# Substitutions in a nanobody designed against a divalent cation tolerance protein

The target is a divalent cation tolerance protein from Hyphomicrobiales. The binding site spans parts of two helices, neighbouring loops and one strand residue.

Target sequence: MADDTPVLVYSTFPDTASARAAAGVLVRERLAACVNMIPGMKSVYVWKGNVEENTEIVFIAKTMQTRSDAVMATIRKYHPYDEPALIVLPTAGGAQSFCDWIEEQVAG

Starting binder, a 112-residue nanobody (VHH): EVQLVESGGGLVQAGGSLRLSCVASGIDIEEYRMAWYRQPPGNERDWVATIDDDDPVYADSVKGRFTVSRDNAKNTLYLQMNSLEPEDTATYYCWDAKDKIWGQGTLVTVSS

Modelled complex:
Amino acid sequence: MADDTPVLVYSTFPDTASARAAAGVLVRERLAACVNMIPGMKSVYVWKGNVEENTEIVFIAKTMQTRSDAVMATIRKYHPYDEPALIVLPTAGGAQSFCDWIEEQVAG
Amino acid sequence: EVQLVESGGGLVQAGGSLRLSCVASGIDIEEYRMAWYRQPPGNERDWVATIDDDDPVYADSVKGRFTVSRDNAKNTLYLQMNSLEPEDTATYYCWDAKDKIWGQGTLVTVSS
């Protein structure tokens, strides 16, 4: 993409340790400006024909669009699930200083 | 029908080494992501390492001391634990990411 905009990369993790490990790498390697980890999320889904419920951690990485592929690759590497949730959420805008901060944190 | 059987746990002195094995049946471990977890006495299960395509990643607390490997011909996942510390005391579990199934666990006790 020629133009770069802030995005959120959404995932969910089954445990704090793997989520923290992924978040730490993303920030240390300047792939994300920050990561929000929100425990206590309840998920309901169908698994092998059964409706199941689980408690997980919501994982949100704040980054720029051009970094999003690398962010997803890193999350997948640290993720205990075979097919983790990985979705890039575009932004319609944001506070200028905050968006500038995101861009500055992930600038090579 | 998928079964994971951990073995190799035991009592070891601090600074020592152990190698844990996880023998899988009903799944081909070469094809899918596998992980090790541990549960210290009286605590929650804690992530140790994940392996996908022979490129493992580790929790900070074990990085440089623990190594994950696998033998696809034996359908077996390994955890080599070196420089063991008392805080490594836990029941260690193998995790099958495809089926989200745990093994029965193997106890590691590290004494000072």

Numbering is sequential along each chain and does not follow an antibody scheme. All structures, gains, losses and neutral results described here are computed, not measured.

The starting interface centres on target residues Arg76 to Asp82, which meet binder Arg33 in CDR1, Asp55 and Val57 in CDR2, and Trp95 and Ala97 in CDR3. In the binder framework, Tyr37 hydrogen-bonds to target Asp15, and Trp47 rests against target Ala17, Ser18 and Ala21. Binder Asp99 and Lys100 reach target Lys48 and Trp47, respectively. Every substitution is made in the binder and judged against the parent sequence, the best design at that point.

1. Tyr32→Phe + Arg33→Phe greatly reduces predicted binding. In the parent sequence, Tyr32 only grazes target Asp82, whereas Arg33 hydrogen-bonds to the backbone of target Arg76, His79 and Tyr81. The variant cannot be placed reliably. A phenylalanine side chain cannot donate these bonds, which is a plausible cause, although the two substitutions are not separated.

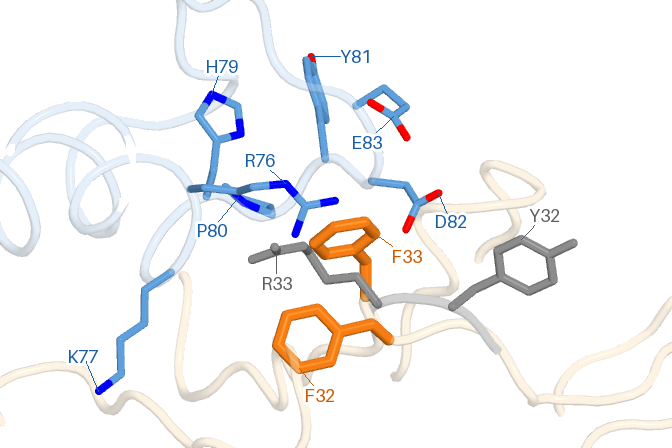
Tyr32→Phe + Arg33→Phe overlaid on the parent pose near target Arg76, His79, Tyr81 and Asp82, with old side chains gray, new ones orange and target residues blue. These views use one predicted model apiece and draw its polar contacts as dashes; a bond that most other predictions lack is treated as absent in the text.

2. Val57→Glu is predicted to be very harmful. Val57 lies against target Lys77 and Tyr78, and no dependable pose emerges with glutamate. Despite the nearby lysine, the position probably offers a nonpolar contact, where burying a carboxylate is costly.

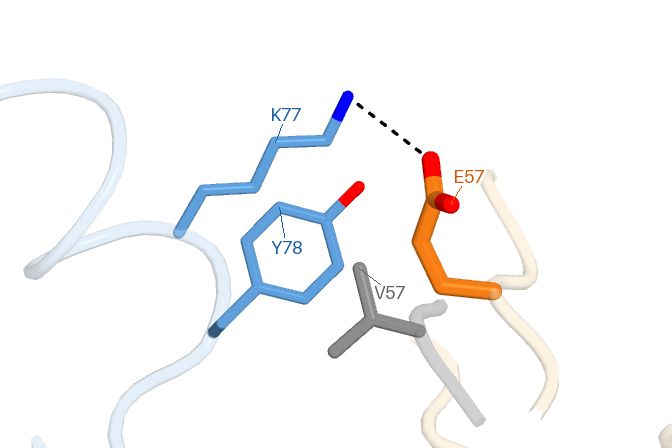
Val57→Glu beside target Lys77 and Tyr78.

3. Thr50→Tyr + Asp55→Glu underperforms in silico. Thr50, in CDR2, lightly touches target Lys77 to Pro80, while Asp55 forms a salt bridge with Lys77. Both side chains grow and the acidic charge is preserved, but the variant's pose is too uncertain to show which change matters.

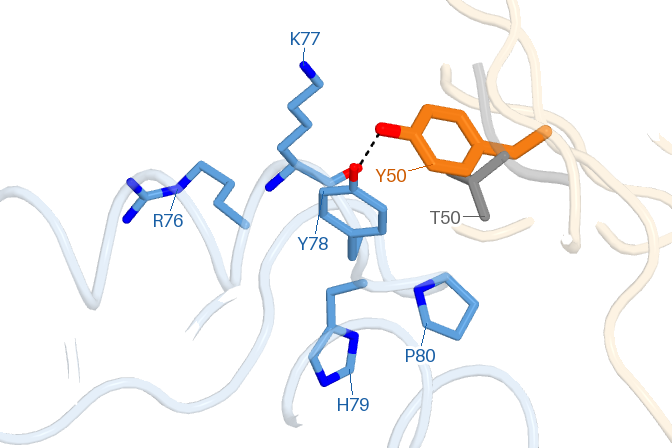
Thr50→Tyr beside target Arg76 to Pro80.

4. With Arg33→Leu + Asp52→Tyr, the modelled interface deteriorates sharply. Asp52, in CDR2, has no stable target contact to lose, whereas leucine removes the hydrogen-bond donors of the Arg33 side chain. That loss is the likelier cause, though the variant has no reliable pose to inspect.

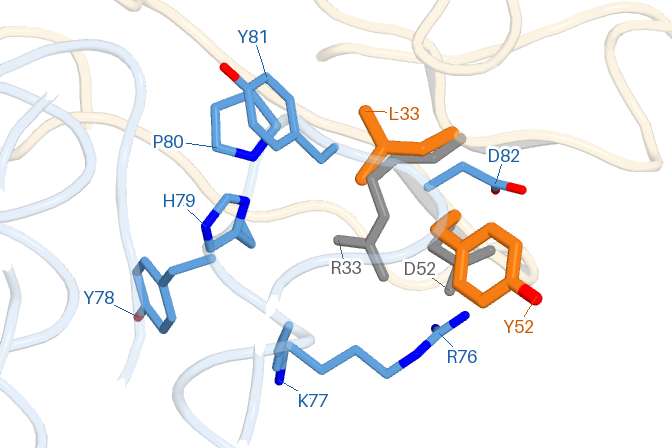
Arg33→Leu + Asp52→Tyr overlaid on the parent pose, with target Arg76 to Asp82.

5. Asp52→Tyr alone leaves predicted binding essentially unchanged. Neither residue contacts the target consistently, and the substitution is not retained. This result points to Arg33→Leu as the damaging change in trial 4.

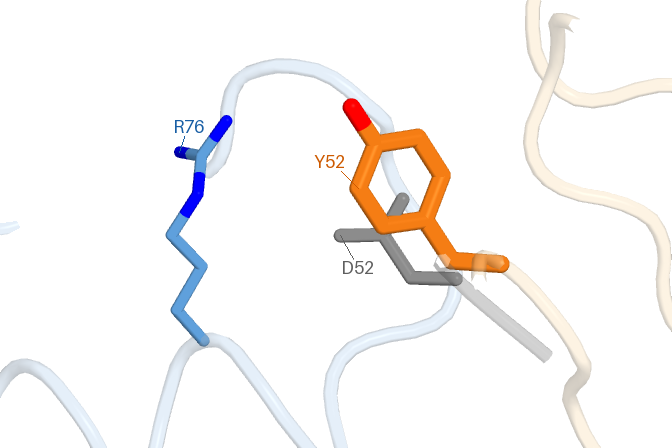
Asp52→Tyr with target Arg76.

6. Arg33→Leu + Asp99→Ala is predicted to diminish binding severely. The pair removes both the arginine that bonds to the target backbone and the CDR3 carboxylate that pairs with target Lys48. No convincing pose remains, and the cost of losing the salt bridge cannot be isolated.

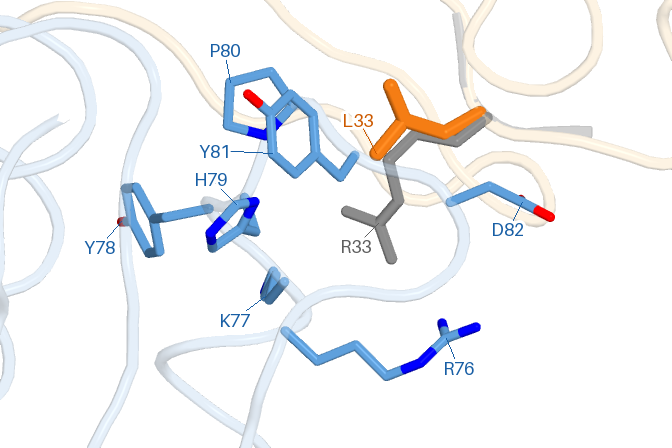
Arg33→Leu overlaid on the parent pose, with target Arg76 to Asp82.

7. Arg33→Tyr + Thr50→Tyr underperforms by a wide margin in silico. Two rings replace side chains that face the same target segment around His79 and Pro80, and the binder's placement becomes uncertain. A single hydroxyl is probably a poor substitute for the several donors of a flexible, charged arginine.

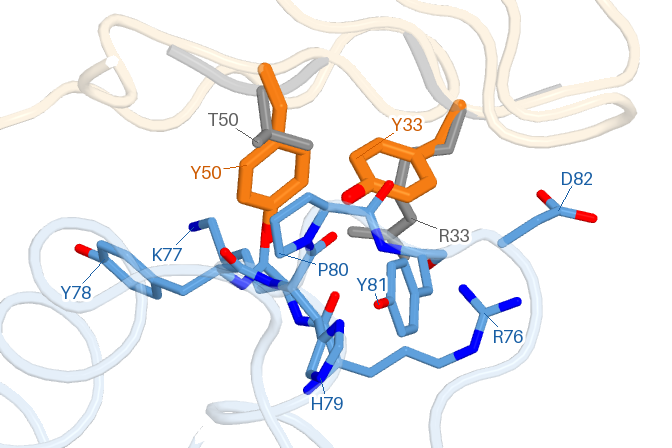
Arg33→Tyr + Thr50→Tyr overlaid on the parent pose, with target Arg76 to Asp82.

8. Thr50→Tyr alone reduces predicted binding. Threonine skims target Lys77 to Pro80, while tyrosine yields no well-defined complex. This substitution could therefore account for trial 3 without any contribution from Asp55→Glu.

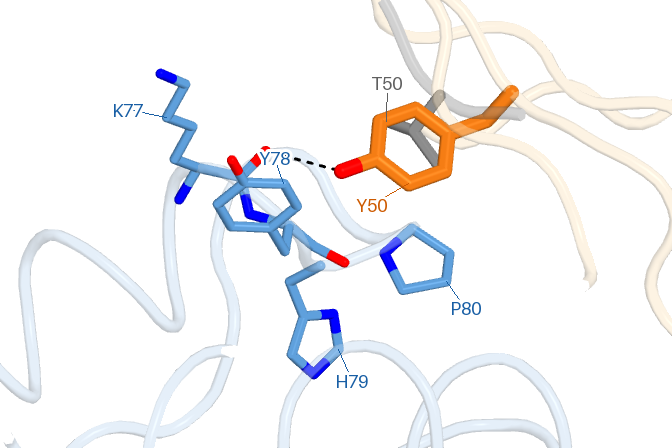
Thr50→Tyr with target Lys77, Tyr78, His79 and Pro80.

9. Thr50→Phe + Asp55→Arg is predicted to be harmless, but brings no clear gain and is not retained. Phe50 packs against target Tyr78, His79 and Pro80. Arg55 trades the salt bridge with target Lys77 for packing and a hydrogen bond to its backbone. Elsewhere, binder Trp95 gains packing with target Pro80, while binder Val57 and Ala97 lose theirs with target Lys77 and Asp82, respectively. A ring thus fits at position 50 in this context, so the tyrosine result may reflect the hydroxyl or the absence of Arg55.

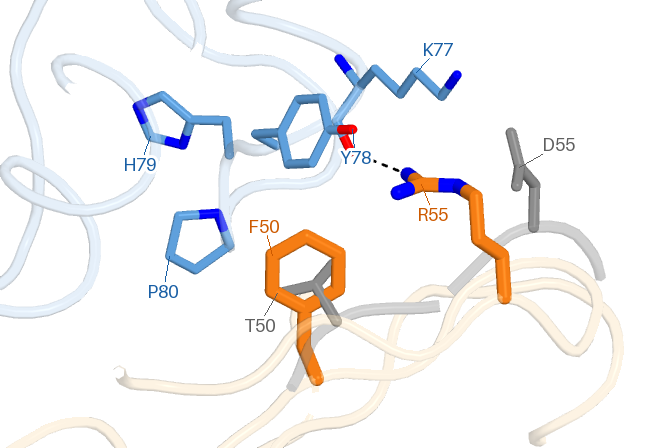
Thr50→Phe + Asp55→Arg beside target Lys77 to Pro80.

10. Thr50→Tyr + Lys98→Ile is predicted to be harmful. Lys98, in CDR3, makes only marginal contact with target Trp47 and Asp82, and the variant has no trustworthy pose. The outcome resembles Thr50→Tyr alone, with no sign of rescue by isoleucine.

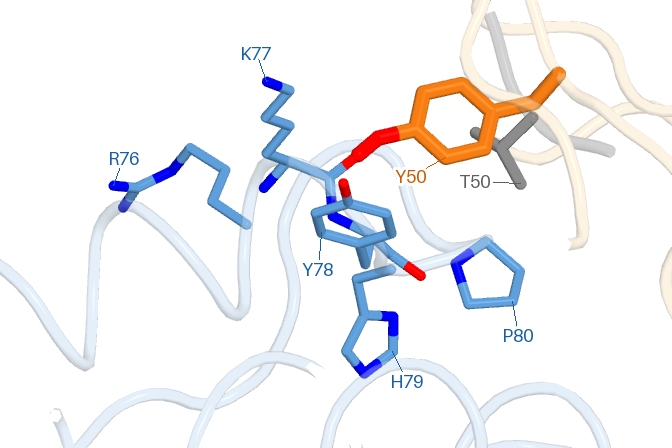
Thr50→Tyr near target Arg76 to Pro80.

11. Lys100→Arg improves predicted binding and enters the parent sequence. Lysine packs against target Trp47, whereas arginine reaches both Trp47 and Tyr81 of the target. Its flat, charged guanidinium group suits aromatic faces, and engaging a second ring probably explains the gain.

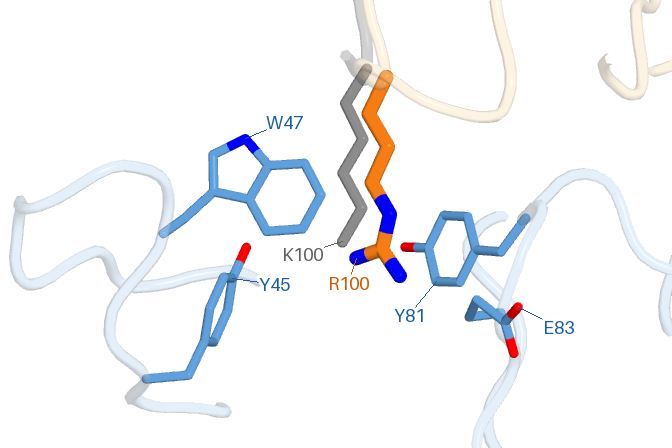
Lys100→Arg with target Tyr45, Trp47, Tyr81 and Glu83.

12. With Asp99→Glu, the modelled interface deteriorates. The salt bridge to target Lys48 survives, but packing against that lysine is lost, as is the hydrogen bond from binder Trp95 to the backbone of target Pro80. In this parent sequence, accommodating the extra methylene may shift CDR3.

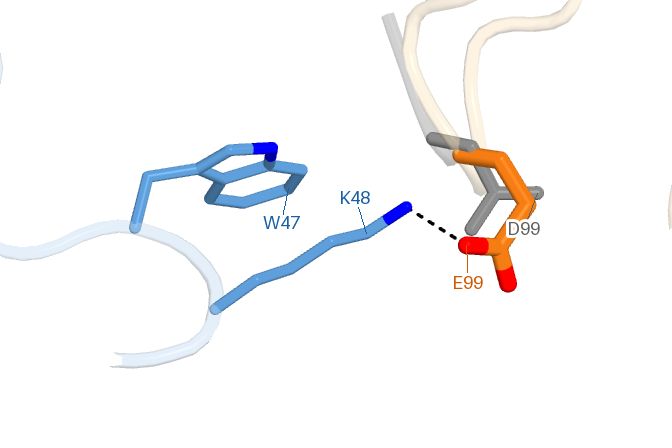
Asp99→Glu with target Trp47 and Lys48.

13. Val57→Leu is predicted to diminish binding. Both residues lie against target Lys77 and Tyr78, so the contacts do not explain the loss. The smaller valine may simply fit better.

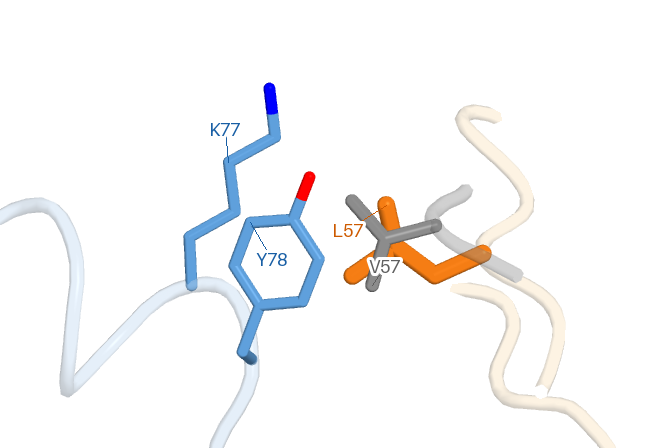
Val57→Leu beside target Lys77 and Tyr78.

14. Asp55→Ser + Ala97→Ile underperforms in silico. Serine gives up the salt bridge and scarcely reaches target Lys77. Ile97 adds packing with target Pro80 but lacks the backbone-to-backbone hydrogen bond that Ala97 makes with target Asp82 in the current parent sequence. Binder Tyr37 also loses its packing with Pro80. Either substitution could be responsible.

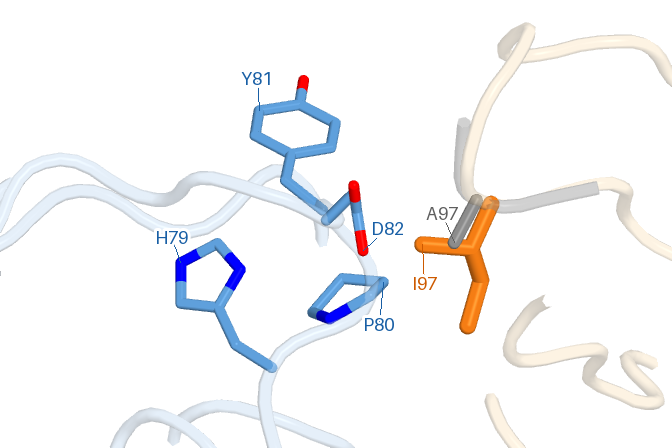
Ala97→Ile beside target His79 to Asp82.

15. Arg33→Lys + Trp95→Leu is predicted to boost binding, and both are carried forward. In the outgoing parent sequence, Arg33 bonds to the backbone of target Arg76 and Tyr81. Lys33 bonds to these and to His79, and its packing moves from Arg76 to Tyr81 and Asp82. Leu95 loses the tryptophan's hydrogen bond to target Pro80 and only brushes Pro80 and Tyr81. Neither change can be credited alone, but lysine preserves the cationic donor that the earlier replacements at position 33 lack.

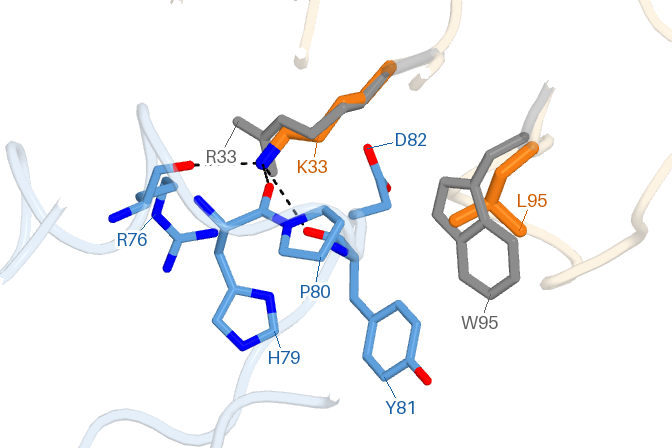
Arg33→Lys + Trp95→Leu with target Arg76 and His79 to Asp82.

16. For Val57→Ile + Arg100→Lys, predicted binding is reduced. Ile57 still meets target Lys77 and Tyr78, and Lys100 here touches both target Trp47 and Tyr81, so the contacts offer no explanation. The result agrees with trials 11 and 13, though it suggests that any advantage of arginine involves more than merely reaching Tyr81.

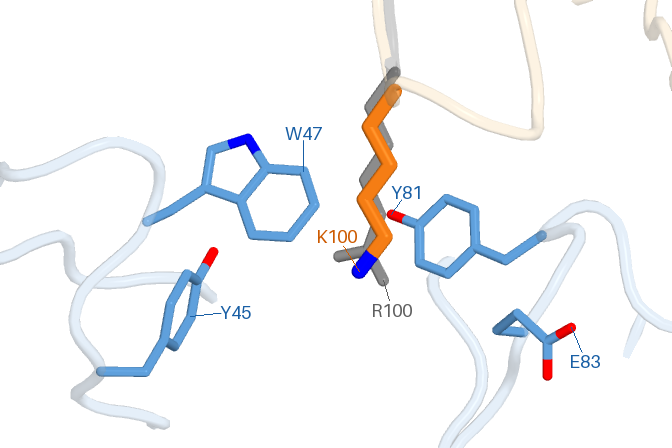
Arg100→Lys with target Tyr45, Trp47, Tyr81 and Glu83.

17. Ala97→Gly + Asp99→Glu outperforms the parent sequence in silico and replaces it. Gly97 gives up packing with target Tyr81 and Asp82 but keeps the backbone hydrogen bond to Asp82. Glu99 keeps both the salt bridge and the packing with target Lys48. Binder Tyr32 now rests against Asp82, and binder Lys33 gains a bond from its own backbone to Asp82 while losing the one to Tyr81. Since Asp99→Glu alone is unfavorable in trial 12, glycine may let CDR3 accommodate the longer acid, although positions 33 and 95 have also changed since then.

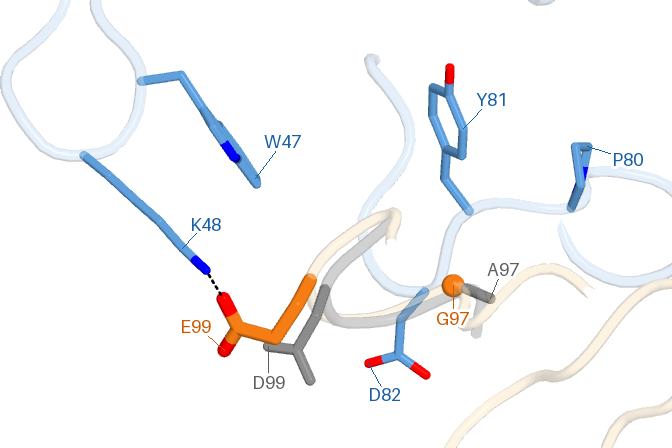
Ala97→Gly + Asp99→Glu with target Trp47, Lys48 and Pro80 to Asp82.

18. Thr50→Lys + Gly97→Tyr strongly reduces predicted binding. In the parent sequence, Thr50 now hydrogen-bonds to the backbone of target Tyr78, and Gly97 to that of target Asp82. The variant cannot be positioned with confidence. Large side chains may disrupt either close approach, but their effects are not separated.

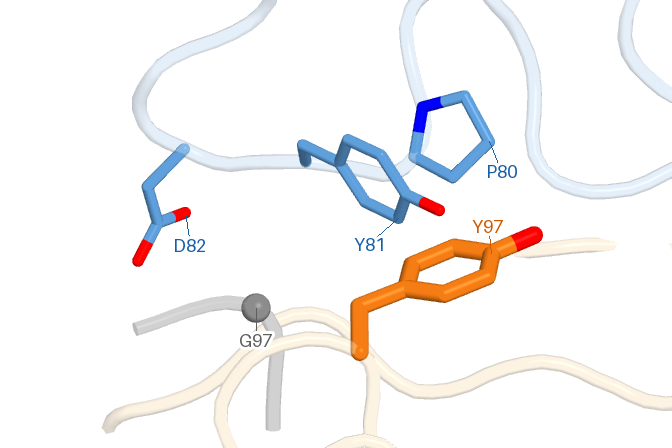
Gly97→Tyr beside target Pro80, Tyr81 and Asp82.

The best design comes from trial 17 and carries Arg33→Lys + Trp95→Leu + Ala97→Gly + Asp99→Glu + Lys100→Arg. It far outperforms the starting binder in silico, and its interface is predicted with moderate confidence.

Final sequence: EVQLVESGGGLVQAGGSLRLSCVASGIDIEEYKMAWYRQPPGNERDWVATIDDDDPVYADSVKGRFTVSRDNAKNTLYLQMNSLEPEDTATYYCLDGKERIWGQGTLVTVSS

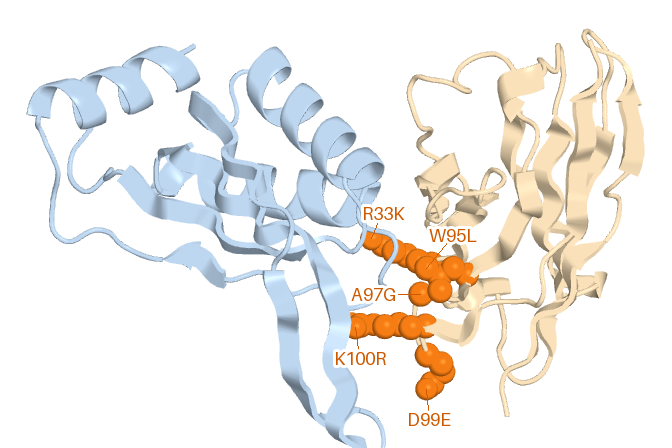
The final complex, with the target pale blue, the binder pale orange and side chains that differ from the start as orange spheres.

The predictions favor a flexible, cationic hydrogen-bond donor at binder position 33, facing the target backbone around Arg76 and His79. They also favor arginine at 100 against target Trp47 and Tyr81, and valine at 57 against target Lys77 and Tyr78. The best design pairs glycine at 97, backbone-bonded to target Asp82, with an acid at 99 for target Lys48, whose preferred length depends on context. Binder Thr50 and Asp55 supply polar contacts, although Phe50 with Arg55 performs comparably. Framework Tyr37 and Trp47 contact the target but are untested, while tryptophan at 95 is dispensable alongside Lys33. The predictions disfavor leucine or aromatic residues at 33, tyrosine at 50, and glutamate or leucine at 57. Bulky residues at 97 and isoleucine at 57 also appear unfavorable, though that evidence comes only from paired substitutions.